# Exploring a minibinder's interface with a DUF4468 protein

The target is a DUF4468 domain-containing protein from Archaea.

Target sequence: MKYAIVESKLKTNKTRSYLWNKINTPQKIVRIEEFKNAKIKKISENNFEVIAKDYHVLLTFIPKKGVNQVFIGVKNYPMTWFEIKGETNCTVVHSEYKRMDSGMSKENLKKEIEWVKNHFLEELEEIAK

Starting minibinder sequence: MLLSEEEVEEKLDKIEDLLEINPEEAVKQFLKLDSEQKDAENFKTIRMLTLIGGFVYEAILKYGIKV

The two are predicted to dock like this:
Amino acid sequence: MKYAIVESKLKTNKTRSYLWNKINTPQKIVRIEEFKNAKIKKISENNFEVIAKDYHVLLTFIPKKGVNQVFIGVKNYPMTWFEIKGETNCTVVHSEYKRMDSGMSKENLKKEIEWVKNHFLEELEEIAK
Amino acid sequence: MLLSEEEVEEKLDKIEDLLEINPEEAVKQFLKLDSEQKDAENFKTIRMLTLIGGFVYEAILKYGIKV
Repeated sequence: MKYAIVESKLKTNKTRSYLWNKINTPQKIVRIEEFKNAKIKKISENNFEVIAKDYHVLLTFIPKKGVNQVFIGVKNYPMTWFEIKGETNCTVVHSEYKRMDSGMSKENLKKEIEWVKNHFLEELEEIAK
Repeated sequence: MLLSEEEVEEKLDKIEDLLEINPEEAVKQFLKLDSEQKDAENFKTIRMLTLIGGFVYEAILKYGIKV
């Protein structure tokens, strides 16, 4: 597969139920990701389409476990996800599939990965607050 | 019947490549695989199906493919 996983993890004393409640609707994801001018369309029980200023996203909710986010038309990071691990002392994870054959210099790729990891950690800290 | 993570990944890699050559056939093959794997519970399989499903969705819109 031509993608690598770039991710951040945060250990927390929050429960699975608490963490799930922080991410369990498309409106909450829109707020966390800061999608501007988002319009949300329900496709099915756990699947939503979000059309925002800069992003076209398909959201898939996996109840109590996580959320997959597909960024339509984005080649360098076509998919991200949130995942909750554990029950009472959880690890919350935010990850992306990153295209590694983009032609970017090794130095710029390293800087981008570091930025992504820090950005993901900030989102996880907000979820676990 | 559910396939192993490796079998699903192999099929999805071929479908991703086929999207560049014959998007109508790639869409058809994906929909069949997705239906067969609808009860998959492992996160790697679900994520791979979701990733390639996004590319398939984009192709359907771009080329007006009827499914």

All structures and binding effects described here are computed predictions, not experimental measurements.

## Aromatic and polar contacts on helices 1 and 3

The first candidate has isoleucine in place of Glu9, on the binder's helix 1, and arginine in place of Tyr57, on helix 3. Glu9 only grazes the target's Met1, while Tyr57 hydrogen-bonds to the target's Glu49 and rests against its Leu58 and Ile72. Our model estimates that the pair greatly diminishes binding, so the starting design stays. Ile9 remains marginal, and Arg57 forms a salt bridge with target Glu49 and keeps Leu58 but loses Ile72. A charge pair may be poor compensation for a ring covering hydrophobic side chains, though neither substitution is isolated here.

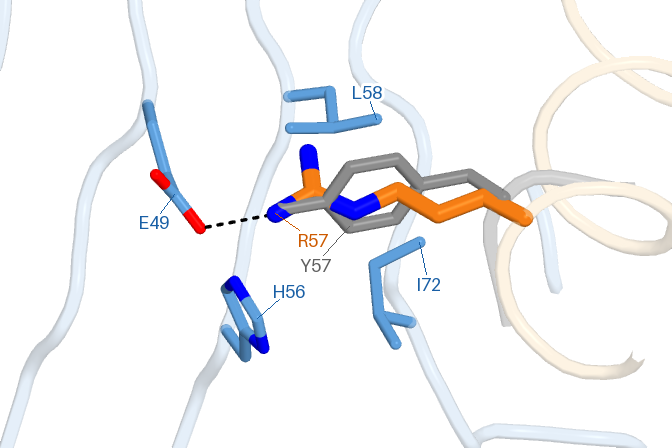
Arginine (orange) in place of the binder's Tyr57 (gray), with target residues Glu49, His56, Leu58 and Ile72 in blue. Throughout, dashed lines are the polar contacts of just the one model drawn; the discussion ignores those that don't recur across predictions.

The next candidate puts aspartate in place of Glu16, on helix 1, and tryptophan in place of Phe55, on helix 3. Glu16 hydrogen-bonds to the target's Tyr3, and Phe55 lies against that tyrosine and target Pro78. According to the prediction, the binder becomes much worse at holding the target, and both substitutions are dropped. Asp16 has no lasting contact, and Trp55 keeps only Pro78. The shorter acid may fail to reach Tyr3, and the larger ring may not fit beside it.

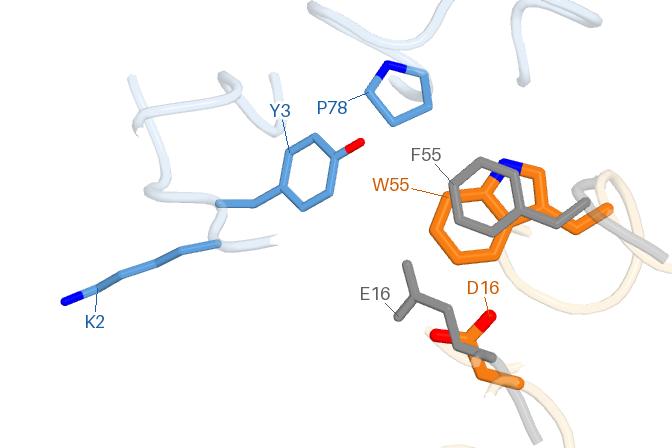
Tryptophan in place of Phe55 and aspartate in place of Glu16, with target Lys2, Tyr3 and Pro78.

Helix 3 now takes glutamate in place of Phe43 and glycine in place of Leu51. Phe43 touches the target's Ile62, Lys65 and Glu83, and Leu51 nestles among its Tyr3, Pro78, Met79 and Tyr97. One would expect this candidate to bind far more weakly than the best design so far, and it is set aside. Glu43 sits near the like charge of target Glu83, and Gly51 scarcely reaches Pro78 and Met79. The binder shifts, its Glu16 and Asp17 gaining salt bridges to target Arg99 and Lys2, respectively, while its Tyr57 loses the bond to Glu49. Repulsion, lost hydrophobic contact and glycine's tendency to loosen helices could all contribute.

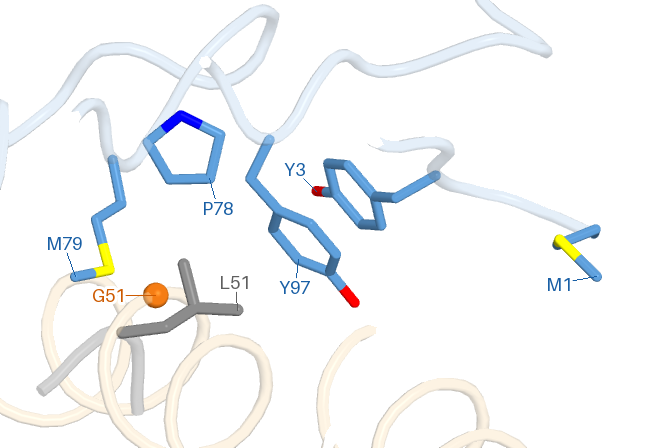
Glycine in place of Leu51, with target Met1, Tyr3, Pro78, Met79 and Tyr97.

Glutamate in place of Tyr57 changes only the residue that meets the target's Glu49, Leu58 and Ile72. It probably impairs binding severely and is not kept. Glu57 makes no stable contact, plausibly because it cannot cover the hydrophobic pair and is repelled by Glu49. Neither charged replacement reproduces tyrosine's combination of a broad ring and a hydrogen-bonding tip.

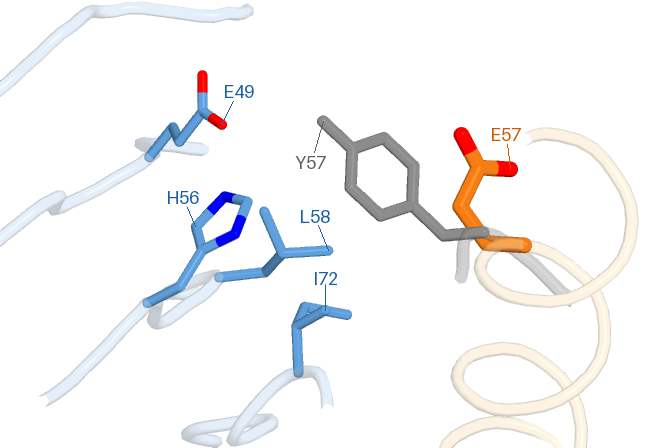
Glutamate in place of Tyr57, with target Glu49, His56, Leu58 and Ile72.

A single change is made to the binder: aspartate in place of Glu16, the hydrogen-bond partner of target Tyr3. The predicted outcome for binding is a steep decline, so Glu16 stays. Asp16 trades that bond for a salt bridge with target Lys2. Since the charge is unchanged, glutamate's extra reach seems to matter.

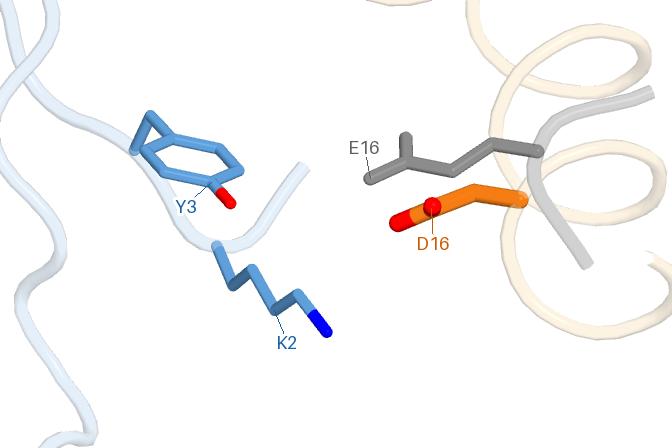
Aspartate in place of Glu16, with target Lys2 and Tyr3.

## Around the target's Met79 and N-terminus

Serine in place of Thr50 removes a methyl group from a helix 3 residue that leans on the target's Met79. Our model estimates that this boosts binding, and the candidate becomes the best design so far. Ser50 still touches Met79, and the binder's Leu51 gains contact with target Met1. Removing threonine's branch near the backbone may let the helix settle more comfortably.

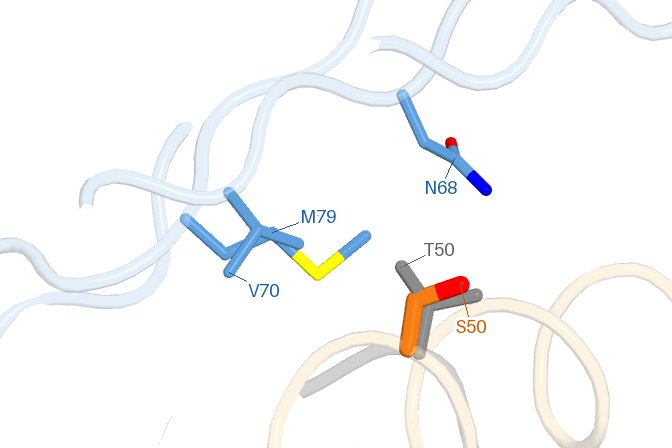
Serine in place of Thr50, with target Asn68, Val70 and Met79.

The Ser50 design then receives lysine in place of Glu16 and histidine in place of Leu51. Here Glu16 pairs with target Lys2 and bonds to Tyr3, while Leu51 touches target Met1, Tyr3, Pro78, Met79 and Tyr97. The prediction makes this binder far worse at holding the target, and it is discarded. Lys16 finds no steady partner and His51 retains only Met79 and Tyr97, although new contacts appear around the target's Lys65, Gly66 and Asn68. A positive charge near Lys2 and a polar ring in a hydrophobic patch are both plausible costs.

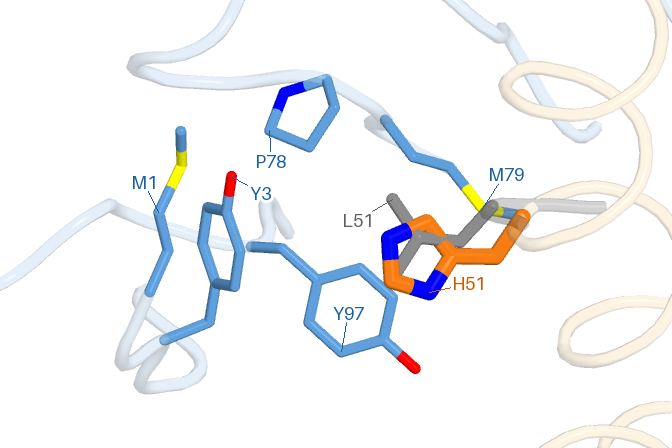
Histidine in place of Leu51, with target Met1, Tyr3, Pro78, Met79 and Tyr97.

Another candidate has tyrosine in place of Phe43, which meets target Ile62, Lys65 and Glu83, and glutamate in place of Phe55, which covers target Tyr3 and Pro78. One would expect much weaker binding than with the best design so far, so neither is retained. Tyr43 keeps only Glu83, Glu55 disengages, and the binder's Glu16 loses its bond to Tyr3. Nonpolar contact shrinks at both sites, and either loss could matter.

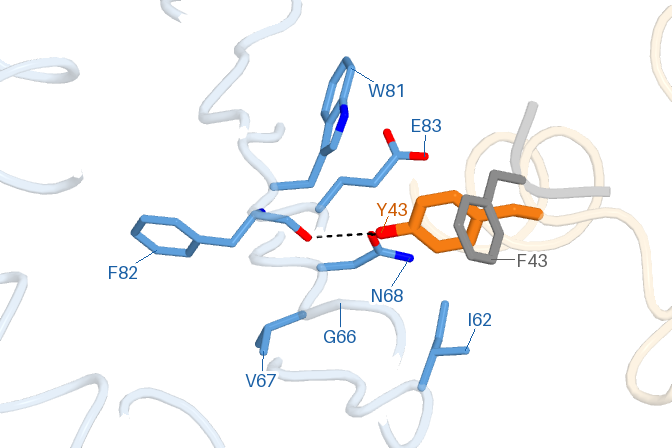
Tyrosine in place of Phe43, with target residues including Ile62, Asn68, Trp81 and Glu83.

Asparagine in place of Glu16 offers a neutral amide where the acid engages target Lys2 and Tyr3. This probably impairs binding, and it is not adopted. Asn16 holds neither partner, and the binder's Met48, Leu51 and Glu58 lose touch with target Met1, Tyr3 and Ile72, respectively, though its Tyr57 gains target His56. Like aspartate, asparagine may simply be too short to bond to Tyr3.

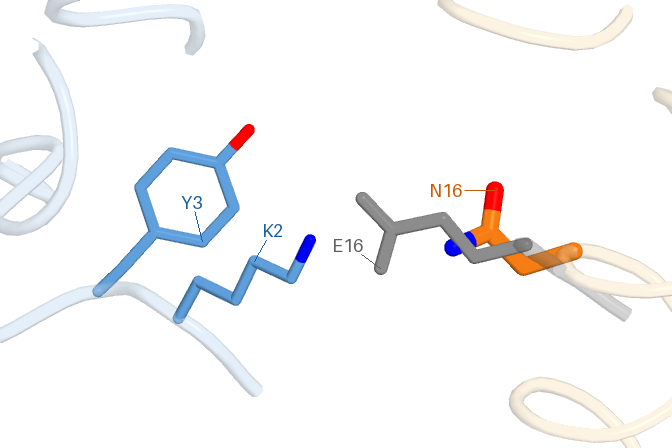
Asparagine in place of Glu16, with target Lys2 and Tyr3.

The next change is glutamine in place of Met48, a helix 3 residue lying against the target's Met1. The computed outcome is essentially no change in binding, and Met48 stays. Gln48 makes the same contact, suggesting that this spot tolerates a polar side chain of similar length.

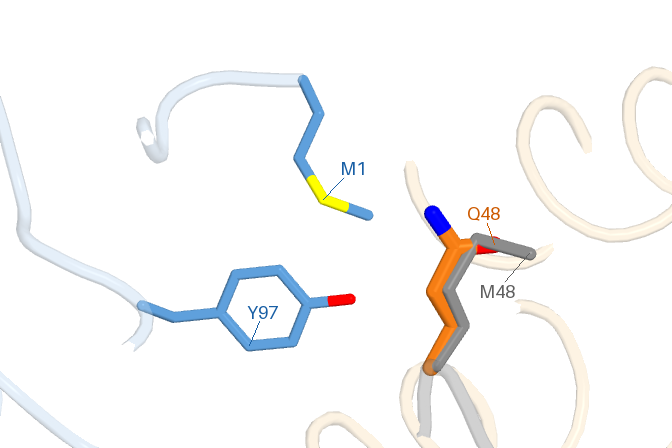
Glutamine in place of Met48, with target Met1 and Tyr97.

## Helix 3 along the target's strands

Leucine in place of Asp17, on helix 1, comes with leucine in place of Ile46, on helix 3. Asp17 brushes target Lys2, and Ile46 lightly meets target Ile62 and Asn68. Our model estimates that binding is about the same, so the Ser50 design remains. Leu17 has no regular partner, while Leu46 settles against Ile62. Contacts grow around the target's Lys65, Gly66 and Asn68, but the binder's Glu16, Leu51 and Phe55 let go of target Tyr3. The gains and losses may cancel.

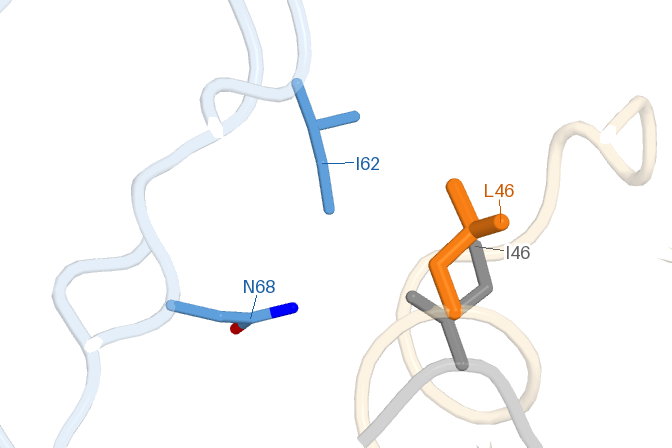
Leucine in place of Ile46, with target Ile62 and Asn68.

The following candidate carries asparagine in place of Ser50, which touches target Met79, and aspartate in place of Glu58, which touches target Ile72. According to the prediction, the pair makes the binder better at holding the target, and both are carried forward. Asn50 hydrogen-bonds to Thr60 and Asn68 on the target's strands, while Asp58 keeps Ile72. An amide that both donates and accepts hydrogen bonds suits these polar partners and may explain the gain, but its effect cannot be separated from that of Asp58.

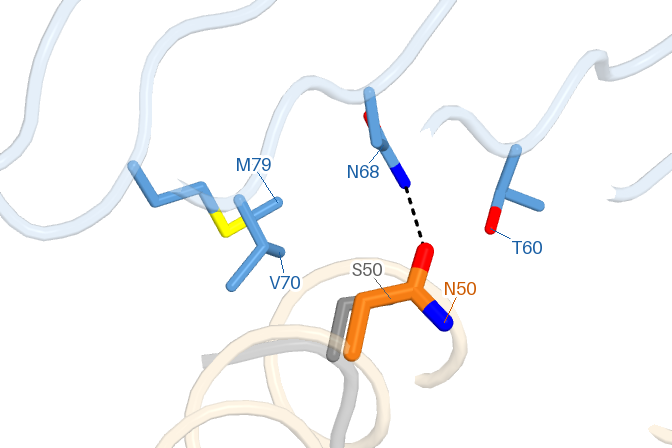
Asparagine in place of Ser50, with target Thr60, Asn68, Val70 and Met79.

Isoleucine in place of Thr45 alters a helix 3 position with no persistent target contact. One would expect this candidate to bind about as tightly as the best design so far, and Thr45 is retained. Ile45 also stays clear of the target, which likely explains the result. Elsewhere, helix 1 gains contacts with target Met1 and Lys2, while the binder's Asn50 loses its bond to target Thr60.

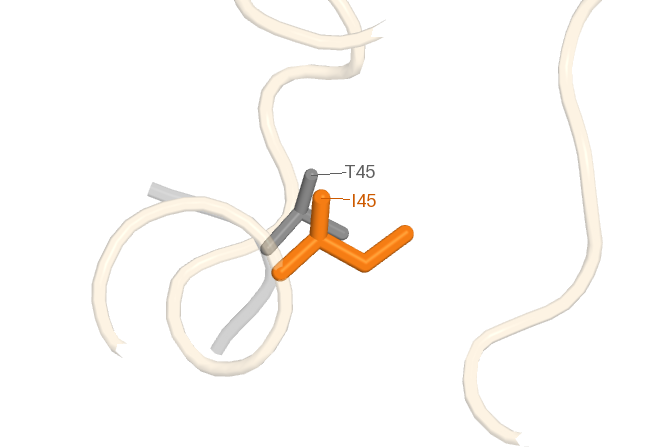
Isoleucine in place of Thr45, with no target residue near enough to be drawn.

Next come tyrosine in place of Phe43 and histidine in place of Arg47. In the current design, Phe43 touches target Ile62 and Glu83, and Arg47 lies along target Met79, Trp81 and Tyr97. The combination probably impairs binding and is left behind. Tyr43 keeps its neighbors and adds a hydrogen bond to the backbone of target Lys65. His47 bonds to target Asn68 but loses Tyr97, and the binder's Asn50 releases Thr60. The new bonds may not repay the loss of arginine's length and charge, though the tyrosine could also be responsible.

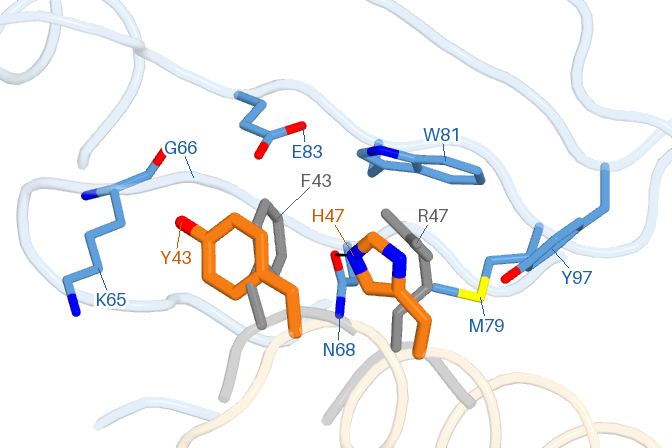
Histidine in place of Arg47 and tyrosine in place of Phe43, with target residues including Lys65, Asn68, Met79, Trp81 and Glu83.

The binder then takes alanine in place of Leu51, which now touches target Pro78, Met79 and Tyr97, and isoleucine in place of Val56, which has no settled contact. The modelled outcome for binding is a large decline, and both are dropped. Ala51 no longer reaches Pro78, and Ile56 remains uninvolved. Contacts with target Thr60, Ile62 and Glu83 are also lost, despite gains on helix 1. An underfilled hydrophobic patch is the likeliest cause, consistent with the glycine and histidine candidates, although none changes position 51 alone.

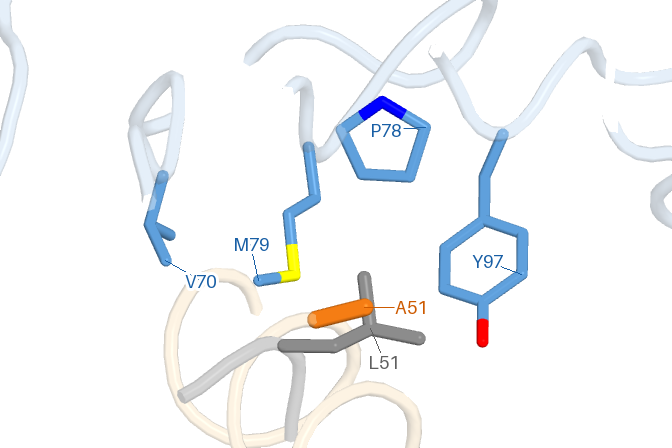
Alanine in place of Leu51, with target Val70, Pro78, Met79 and Tyr97.

## The flanks of helix 3

Methionine in place of Phe43 exchanges a rigid ring for a flexible chain beside target Ile62 and Glu83. Our model estimates that this strengthens binding, making it the best design so far. Met43 keeps both neighbors and also reaches target Lys65. Phenylalanine makes those same contacts in earlier designs, so the advantage may lie in how a pliable nonpolar chain fits the surface.

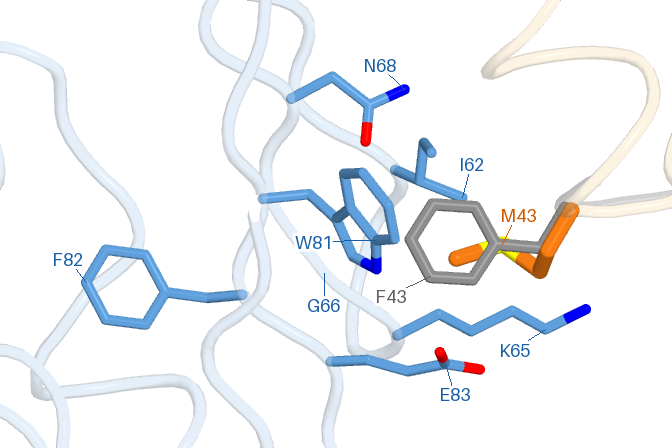
Methionine in place of Phe43, with target residues including Ile62, Lys65, Trp81 and Glu83.

Tryptophan in place of Met43 brings a larger side chain to the site bordered by target Ile62, Lys65 and Glu83. According to the prediction, it makes the binder worse at holding the target, so Met43 stays. Trp43 adds contacts with target Gly66 and Trp81 and hydrogen-bonds to Glu83, but the binder's Arg47 loses its salt bridge to that glutamate. The bulky ring seems to gain its contacts at a neighbor's expense.

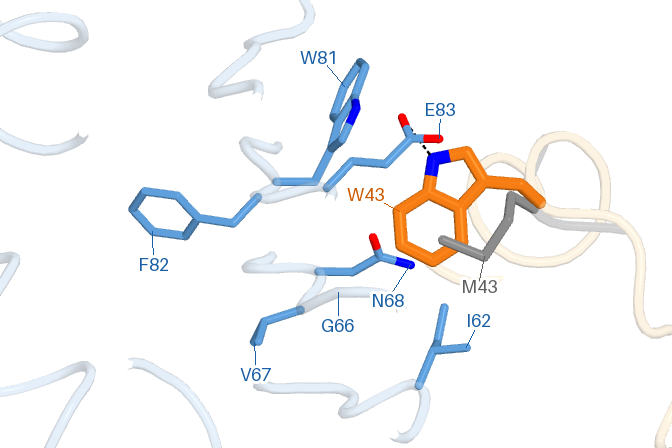
Tryptophan in place of Met43, with target residues including Ile62, Gly66, Trp81 and Glu83.

Isoleucine in place of Leu61 reshapes a side chain that only skims the target's His56. One would expect binding about as tight as before, and the substitution is not kept. Ile61 makes no sustained contact, while the binder's Tyr57 picks up His56. Position 61 appears too peripheral for so modest a change to matter.

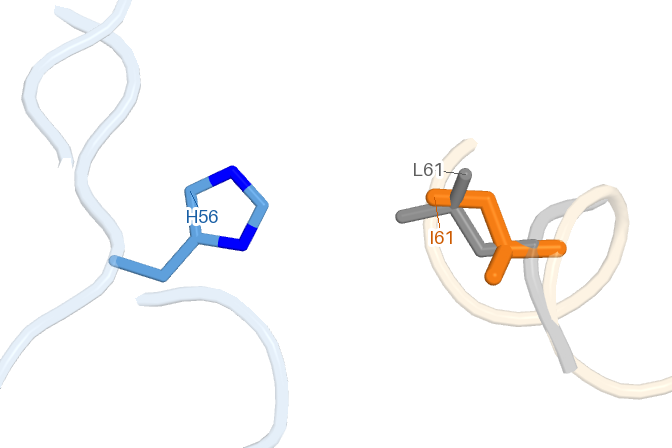
Isoleucine in place of Leu61, with target His56.

## The whole interface

The best design overall has methionine in place of Phe43, asparagine in place of Thr50 and aspartate in place of Glu58. It is predicted to bind far better than the starting design, and its interface is modelled with confidence.

Final sequence: MLLSEEEVEEKLDKIEDLLEINPEEAVKQFLKLDSEQKDAENMKTIRMLNLIGGFVYDAILKYGIKV

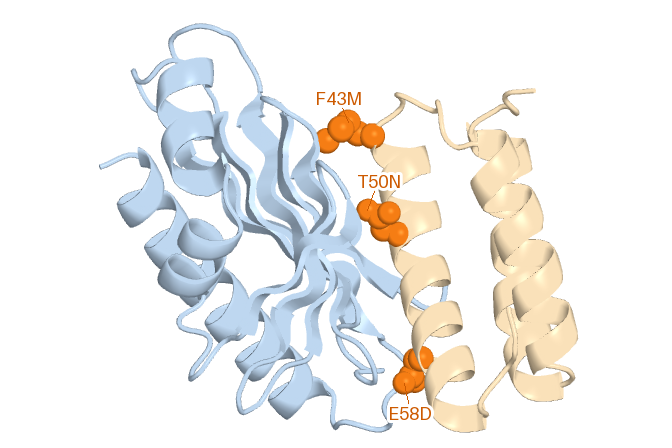
The final complex, with the target in pale blue, the binder in pale orange and the changed side chains Met43, Asn50 and Asp58 as orange spheres.

The predictions favor a binder whose helix 3 presents a largely hydrophobic face with well-placed polar groups. Leu51 and Phe55 cover the patch around the target's Tyr3 and Pro78, and Tyr57 lies across target Leu58 and Ile72 while bonding to Glu49. At binder position 43, flexible methionine is preferred to phenylalanine or tryptophan, with Arg47 nearby to lie along target Met79 and Trp81 and pair with Glu83. Position 50 favors serine over threonine, and asparagine, which reaches target Thr60 and Asn68, does better still in combination with Asp58. On helix 1, position 16 favors glutamate, long enough to bond to target Tyr3.

The same predictions argue against shortening the binder's Glu16, putting a charge at position 57 or crowding position 43. Small or polar residues at 51, tryptophan or glutamate at 55 and histidine at 47 also look unfavorable, though that evidence comes only from paired substitutions. The changes tried at binder positions 45, 48 and 61, and at 17 and 46 together, make little predicted difference.